Biochemist: The target is a KEOPS complex subunit from Methanothermobacter: MNPELQPQNRQKKMMISITIKAEYESREEAEIMKRALEPDNASFVESEIQGSEVRFTTEADSIGTALNTADDLIFSEMVVEKMMKPCDTD

The starting nanobody, numbered sequentially along its chain, is: QLQLQESGPGLVKPSETLSLTCTVSGGSVSSSSGLWGWIRQPPGKGLEWIGHILNKTFTLYEPSLENRVTISVDTSKNQFSLKLSSVTAADTAVYYCARRELGSPFDHRGQGTLVTVSS

Structure prediction before any mutation:
């Protein structure tokens, strides 16, 4: 058996990494939102800023689980955004 | 009734960019609750999720496609789009645009459009 031709598809099947890209109007807005979400993200989601974008990364063992985590993050961001920028209407 | 209709070229040359548009009627792509996305079905295979976008703000892509895919929204035309760069024969599939709510599976889907990658 040629060592160069060993089986390859064993790694990465256990974990999938999804990046949620959240685009804001400015870097200042992105920084405010990233900081506001840090208490909710500490254990499950990493975050970083690139320009006016916050990138949230989560890992899971399936795409379905990763999307559920992403949906939860999006729910949290919408709540925080509403609290920090309340609408004029009721 | 909310309806989704795919449009775009059915034939794309290898290494070029696949570009599709989904026209939405009976609802708004600007809806704060709608996730607009793309799925595909290669010949003889199951459905594969490509990605989705919420309200122009959030984008999520299937990790193996992330380097090649862009989903965007045109609110003035009530449309969203897919661009998949550097295509190969493996990207030949029926492409569907679709909509869902946060926390729910896709609840609306277009009829699909076949895109063939061939010289």
């Amino acid at each position: 058996m040629n060592p160069e031709l060993q089986p390859q598809n064993r790694q990465k099947k256990m974990m999938i990494s999804i990046t949620i890209k959240a685009e804001y109007e400015s870097r200042e807005e992105a920084e405010i939102m990233k900081r506001a979400l840090e208490p909710d993200n500490a254990s499950f989601v990493e975050s970083e800023i690139q320009g006016s974008e916050v990138r949230f990364t989560t890992e899971a063992d399936s795409i379905g689980t990763a999307l559920n985590t992403a949906d939860d993050l999006i729910f949290s961001e919408m709540v925080v955004e509403k609290m920090m920028k309340p609408c004029d209407t009721d | 009734q909310l309806q989704l209709q795919e449009s775009g070229p059915g034939l794309v040359k290898p290494s070029e960019t696949l570009s599709l548009t989904c026209t939405v009627s009976g609802g708004s792509v600007s809806s704060s609750s709608g996730l607009w996305g793309w799925i595909r079905q290669p010949p003889g295979k199951g459905l594969e999720w490509i990605g989705h976008i919420l309200n122009k703000t959030f984008t999520l892509y299937e990790p193996s496609l992330e380097n090649r895919v862009t989903i965007s929204v045109d609110t003035s035309k009530n449309q969203f789009s897919l661009k998949l760069s550097s295509v190969t024969a493996a990207d030949t599939a029926v492409y569907y645009c679709a909509r869902r709510e946060l926390g729910s599976p896709f609840d609306h889907r277009g009829q699909g459009t076949l895109v063939t990658v061939s010289s």

Structural biologist: All structures and binding effects here are model predictions, so experiments might show something different.

Biochemist: In the binder's CDR2, Leu54 grazes target Ile74 and Met78, while Phe58 rests against target Ala22, Ile74 and Glu77. Tell me what Leu54Pro + Phe58Tyr does to affinity.

Structural biologist: It lowers predicted affinity sharply, leaving no reliable binding pose. Proline may distort CDR2, or tyrosine's hydroxyl may fit poorly between the target's strand and helix. The starting design remains the incumbent, the best so far.

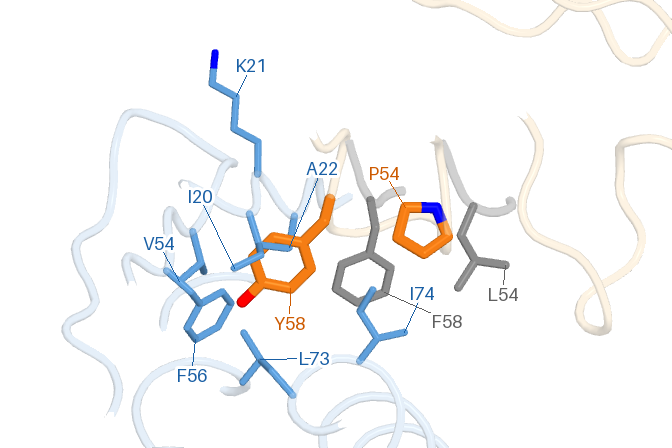
Leu54Pro + Phe58Tyr overlaid on the earlier pose near target Ile20, Ala22 and Ile74, with old side chains gray, new ones orange and target residues blue. Throughout, dashed lines are the polar contacts of just the one model drawn; some don't hold up in repeat predictions, and the text doesn't count them.

Biochemist: Binder Thr59 makes a backbone-to-backbone hydrogen bond with target Lys21. Does Phe58Gly + Thr59Tyr disrupt association?

Structural biologist: Yes, modelled association is badly disrupted, with no convincing pose. Glycine removes the ring that bridges strand and helix, a plausible cause, though Tyr59 could contribute.

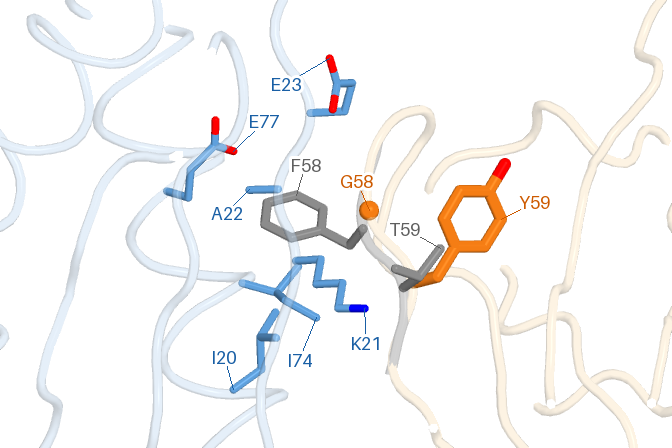
Phe58Gly + Thr59Tyr overlaid on the earlier pose, beside target Lys21, Ala22 and Ile74.

Biochemist: Leu54Ile + Phe58Lys changes two binder residues that touch target Ile74. Is it likely to reinforce the interaction?

Structural biologist: No, it is predicted to undermine it severely, and the binder's placement becomes uncertain. Isoleucine is a mild change, so I suspect the cost of burying lysine's charge.

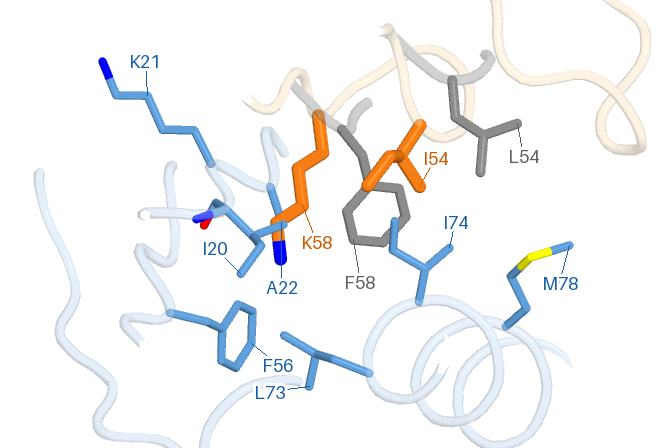
Leu54Ile + Phe58Lys on the earlier pose, with target Ala22, Ile74 and Met78.

Biochemist: Leu102, in the binder's CDR3, lies against target Asp71, Ile74 and Phe75. What does Phe58Arg + Leu102Met do to affinity?

Structural biologist: Computed affinity falls steeply, and no dependable pose emerges. Methionine stays hydrophobic, which makes a charged arginine in place of the aromatic ring the likelier problem.

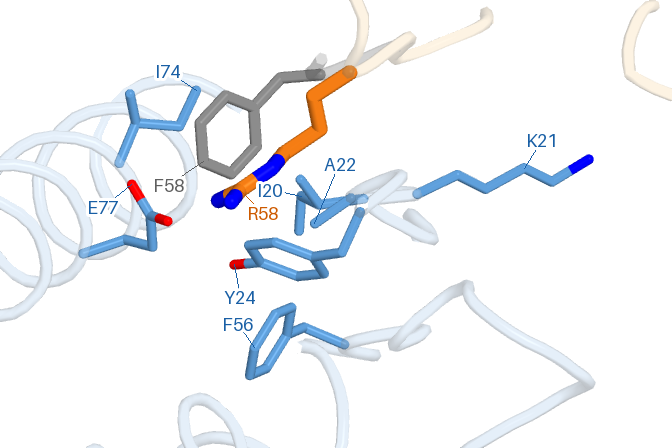
Phe58Arg on the earlier pose, among target Ala22, Ile74 and Glu77.

Biochemist: Binder Tyr61 only brushes target Ile18. Does Phe58Met + Tyr61Arg disrupt association?

Structural biologist: Yes, severely in the prediction, which cannot place the binder with confidence. Hydrophobicity alone may not replace a flat ring at 58, but Arg61 could also be responsible.

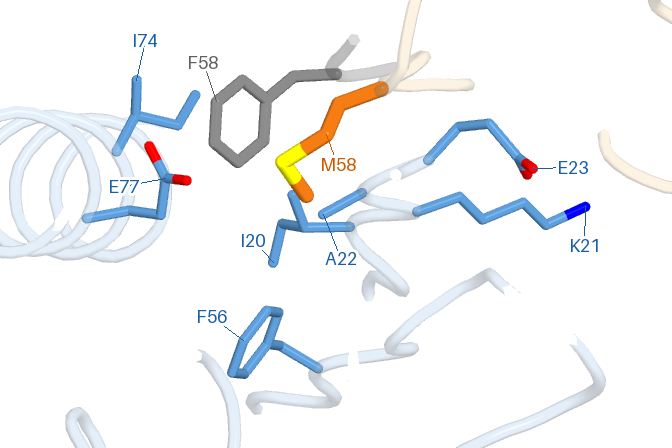
Phe58Met on the earlier pose, facing target Ala22, Ile74 and Glu77.

Biochemist: In CDR1, Ser32 lightly touches target Met78, and Leu35 just reaches target Asp71. Is Ser32Gly + Leu35His likely to reinforce the interaction?

Structural biologist: No, a large loss is expected, with no trustworthy pose to explain it. Glycine might loosen the loop, or histidine might sit poorly against the target helix.

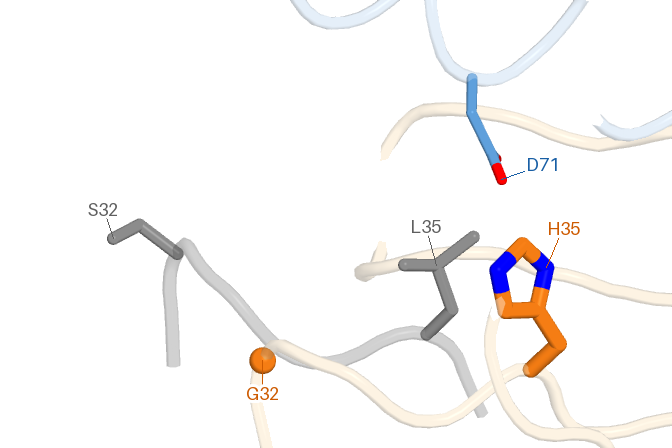
Ser32Gly + Leu35His, shown with target Asp71.

Biochemist: Binder Thr57 and Thr59 pair with the backbone of target Glu23 and Lys21, respectively. Tell me what Thr57Ile + Thr59Lys does to affinity.

Structural biologist: It leaves predicted affinity about unchanged, so the incumbent stays. Both hydrogen bonds persist, and Ile57 adds contact with target Ala22. Pairing through the main chain probably explains the tolerance for different side chains.

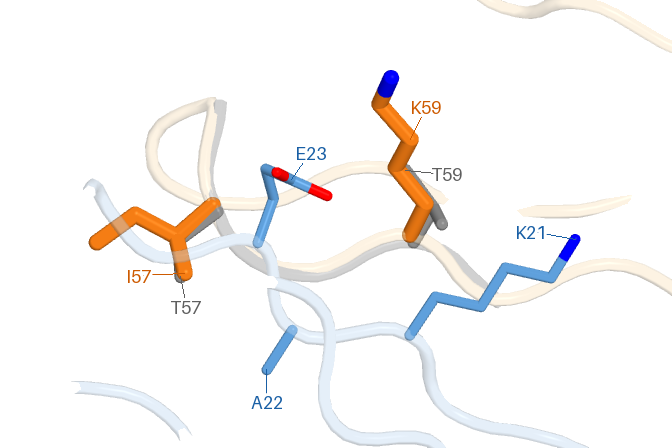
Thr57Ile + Thr59Lys alongside target Lys21, Ala22 and Glu23.

Biochemist: Binder Leu35 and Tyr61 make only glancing contact with target Asp71 and Ile18. Does Leu35His + Tyr61Trp disrupt association?

Structural biologist: Yes, predicted association suffers greatly, and no pose is credible. Both His35 mutants fare badly, casting suspicion on histidine, although neither tests it alone and tryptophan's bulk may matter.

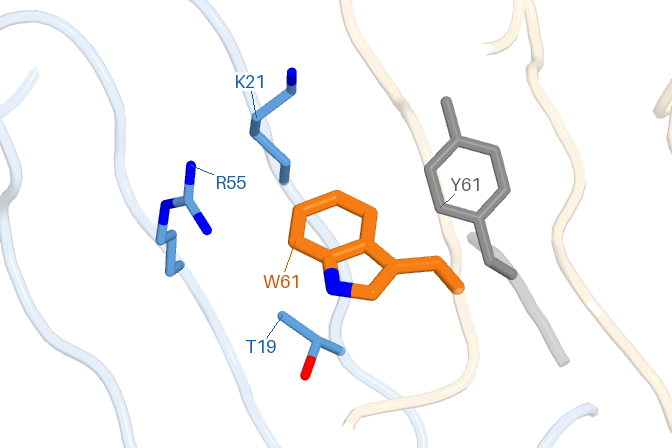
Tyr61Trp near target Thr19, Lys21 and Arg55.

Biochemist: Binder Gly103 hydrogen-bonds through its backbone to target Asp71, as Thr57 does to target Glu23. Is Thr57Arg + Gly103Phe likely to reinforce the interaction?

Structural biologist: Yes, it is predicted to, and this mutant becomes the incumbent. Both backbone bonds survive. Arg57 lies along target Ala22, Glu23 and Tyr24 and forms salt bridges with Glu77 and Glu81, while Phe103 covers target Asp71, Asp72 and Phe75. Binder Glu66 loses its salt bridge to target Lys21. Charge pairing, added packing or both could explain the gain.

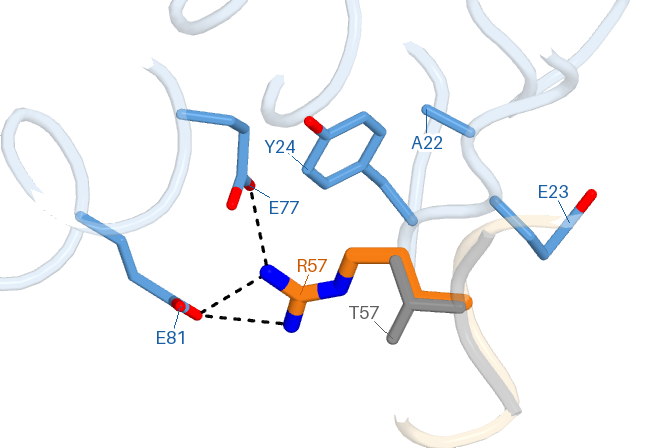
Thr57Arg with target Glu23, Tyr24, Glu77 and Glu81.

Biochemist: On that new incumbent, what does Phe58Val + Thr59Leu do to affinity? It replaces the ring against target Ile74 and the threonine paired with target Lys21.

Structural biologist: It lowers modelled affinity. Leu59 keeps the backbone bond, but Val58 merely skims the target and no longer reaches Ile74. Some contacts form elsewhere, while binder Trp49 loses target Ile63 and Leu67. Valine is probably too small for the site.

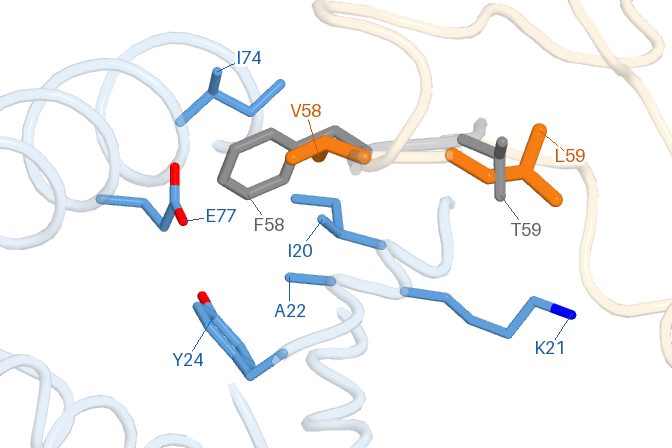
Phe58Val + Thr59Leu beside target Lys21, Ala22, Ile74 and Glu77.

Biochemist: Binder Leu35 grazes target Asp71, and Leu102 sits on that same helix. Does Leu35Tyr + Leu102Met disrupt association?

Structural biologist: No, computed association is essentially unaffected, and the incumbent stands. Tyr35 hydrogen-bonds to target Asp71 and touches Ile74, and Met102 retains leucine's partners. Binder Pro63 loses target Ile16 and Ile18, so gains and losses may cancel.

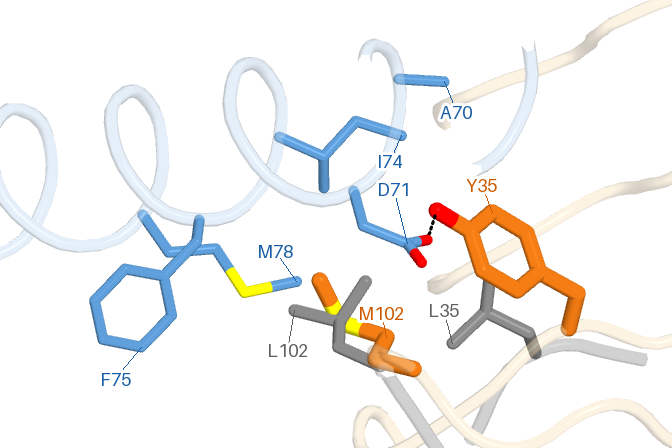
Leu35Tyr + Leu102Met with target Asp71, Ile74 and Phe75.

Biochemist: Binder Leu54 brushes target Ile74 and Met78, while neighbouring Asn55 has no stable contact. Is Leu54Val + Asn55Asp likely to reinforce the interaction?

Structural biologist: No, the prediction leaves it about as is, so the pair isn't kept. Val54 settles against target Ile74, but Asp55 puts a negative charge near target Glu81. Repulsion may offset the closer packing.

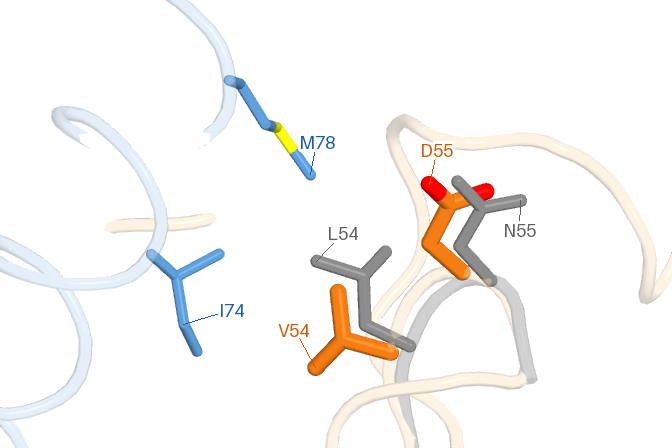
Leu54Val + Asn55Asp near target Ile74 and Met78.

Biochemist: Binder Phe58 and Leu102 both press on target Ile74. Tell me what Phe58Pro + Leu102Gly does to affinity.

Structural biologist: Expected affinity drops drastically, with no reliable pose. Removing both large hydrophobic side chains probably uncovers the helix, and proline may also disturb the adjacent backbone pairing.

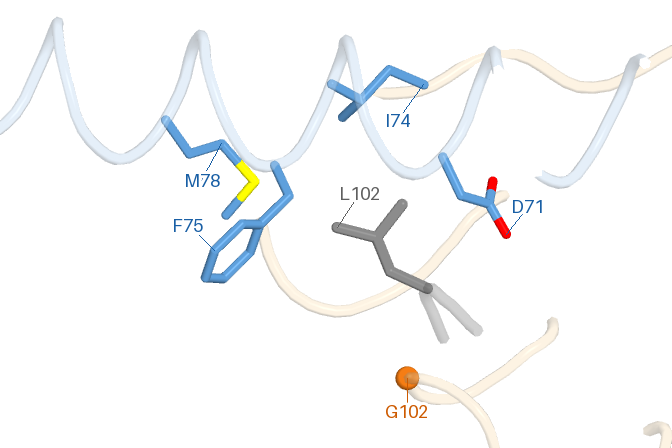
Leu102Gly on the earlier pose, with target Asp71, Ile74 and Phe75.

Biochemist: Binder Arg100 forms a salt bridge with target Asp71, which Leu102 also touches. Does Arg100Asn + Leu102Tyr disrupt association?

Structural biologist: Yes, modelled association is heavily disrupted and the pose becomes uncertain. Asparagine cannot supply the positive charge, and tyrosine may crowd the helix. I can't separate those effects.

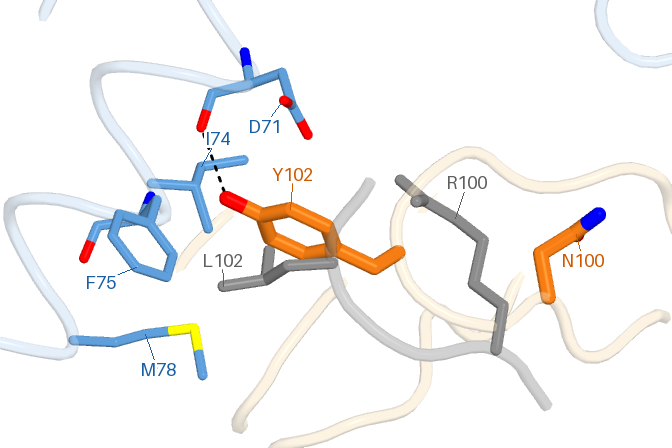
Arg100Asn + Leu102Tyr beside target Asp71, Ile74 and Phe75.

Biochemist: Binder Arg57 pairs with target Glu77 and Glu81, and Phe103 covers target Asp71, Asp72 and Phe75. Is Arg57Thr + Phe103Arg likely to reinforce the interaction?

Structural biologist: No, it is predicted to weaken it. Arg103 gains a salt bridge to target Asp72 and still touches Phe75, and binder Glu66 regains target Lys21, but Thr57 keeps only its backbone bond. The new charge pairs apparently cannot make up for losing Arg57's contacts, the ring at 103, or both.

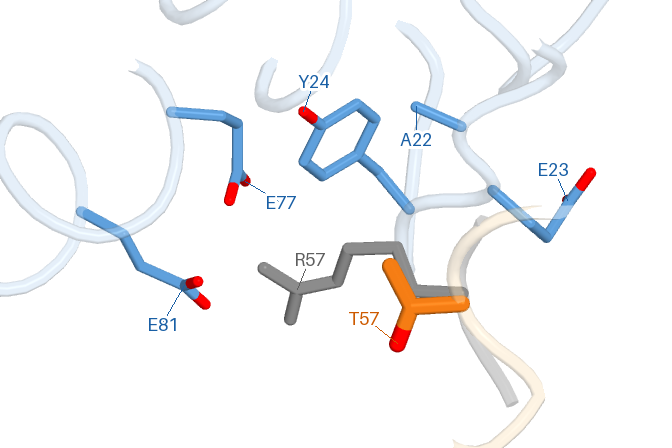
Arg57Thr with target Glu23, Glu77 and Glu81.

Biochemist: Binder Ser32 and Tyr61 just reach target Met78 and Ile18, respectively. What does Ser32Leu + Tyr61Met do to affinity?

Structural biologist: It lowers predicted affinity. Leu32 still hardly touches target Met78, and Met61 gains a backbone bond to target Thr19. Binder Leu102 loses target Phe75, but other contacts form, so the contacts don't clearly explain the decline.

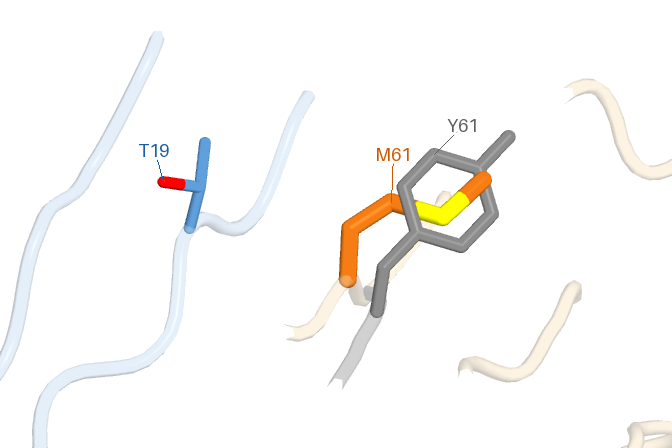
Tyr61Met next to target Thr19.

Biochemist: Binder Leu35 skims target Asp71, and Leu54 skims target Ile74 and Met78. Does Leu35Tyr + Leu54Val disrupt association?

Structural biologist: No, predicted association is promoted, and this becomes the incumbent. Tyr35 hydrogen-bonds to target Asp71's side chain and the backbone of Leu67 and Asp71, nestling against both residues, Ala70 and Ile74. Val54 meets target Ile74. Elsewhere, binder Glu66 recovers its salt bridge, while Leu102 loses target Phe75.

Each mutation appears earlier in a neutral pair. Either they help most together, or their earlier partners, Met102 and Asp55, mask a benefit.

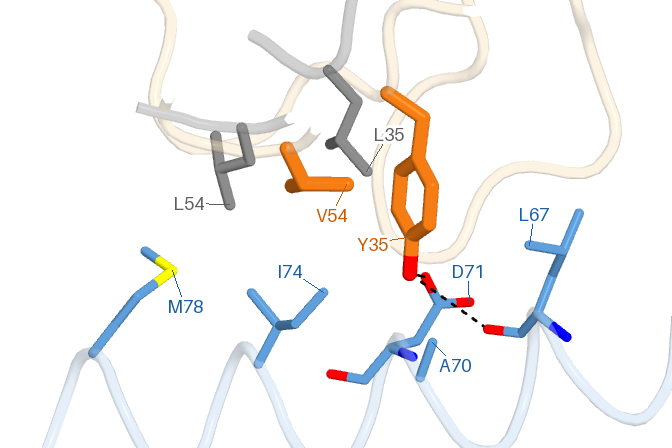
Leu35Tyr + Leu54Val with target Leu67, Ala70, Asp71 and Ile74.

Biochemist: Which design comes out best overall?

Structural biologist: That one, carrying Leu35Tyr + Leu54Val + Thr57Arg + Gly103Phe. It has a confidently modelled interface and is predicted to bind far better than the start.

Its sequence is: QLQLQESGPGLVKPSETLSLTCTVSGGSVSSSSGYWGWIRQPPGKGLEWIGHIVNKRFTLYEPSLENRVTISVDTSKNQFSLKLSSVTAADTAVYYCARRELFSPFDHRGQGTLVTVSS

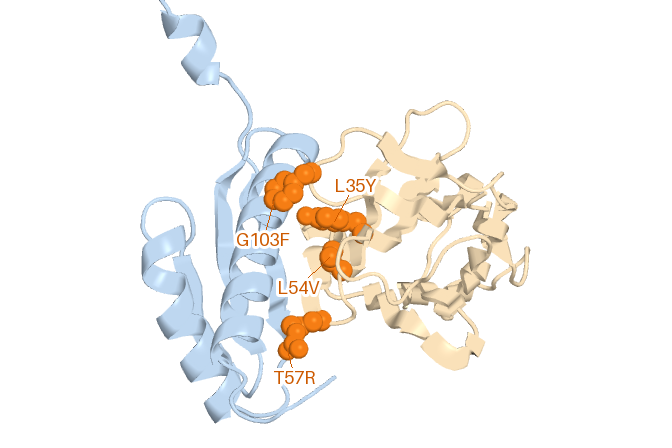
The whole final complex, with the target pale blue, the binder pale orange and side chains that differ from the start as orange spheres.

Biochemist: So what does this target want from a binder?

Structural biologist: The predictions favor a CDR2 that pairs with the target's backbone at Lys21 and Glu23 and puts phenylalanine at binder position 58, between strand and helix. Every mutant replacing that residue fares worse, though always with a second mutation. Binder position 59 bonds through its backbone and seems more permissive, while framework Trp49 and Pro63 cover target Ile18.

They also favor matching the helix's acidic residues, with binder Arg57 near target Glu77 and Glu81, and binder Arg100 and Tyr35 at target Asp71. Hydrophobic side chains at binder positions 54, 102 and 103 cover the helix from Asp71 to Phe75. The gains come in pairs, Arg57 with Phe103 and Tyr35 with Val54.

They argue against small or charged residues at binder position 58 and, more tentatively, against histidine at 35, proline in CDR2, negative charge near target Glu81, and giving up the binder's Tyr61 or Arg100.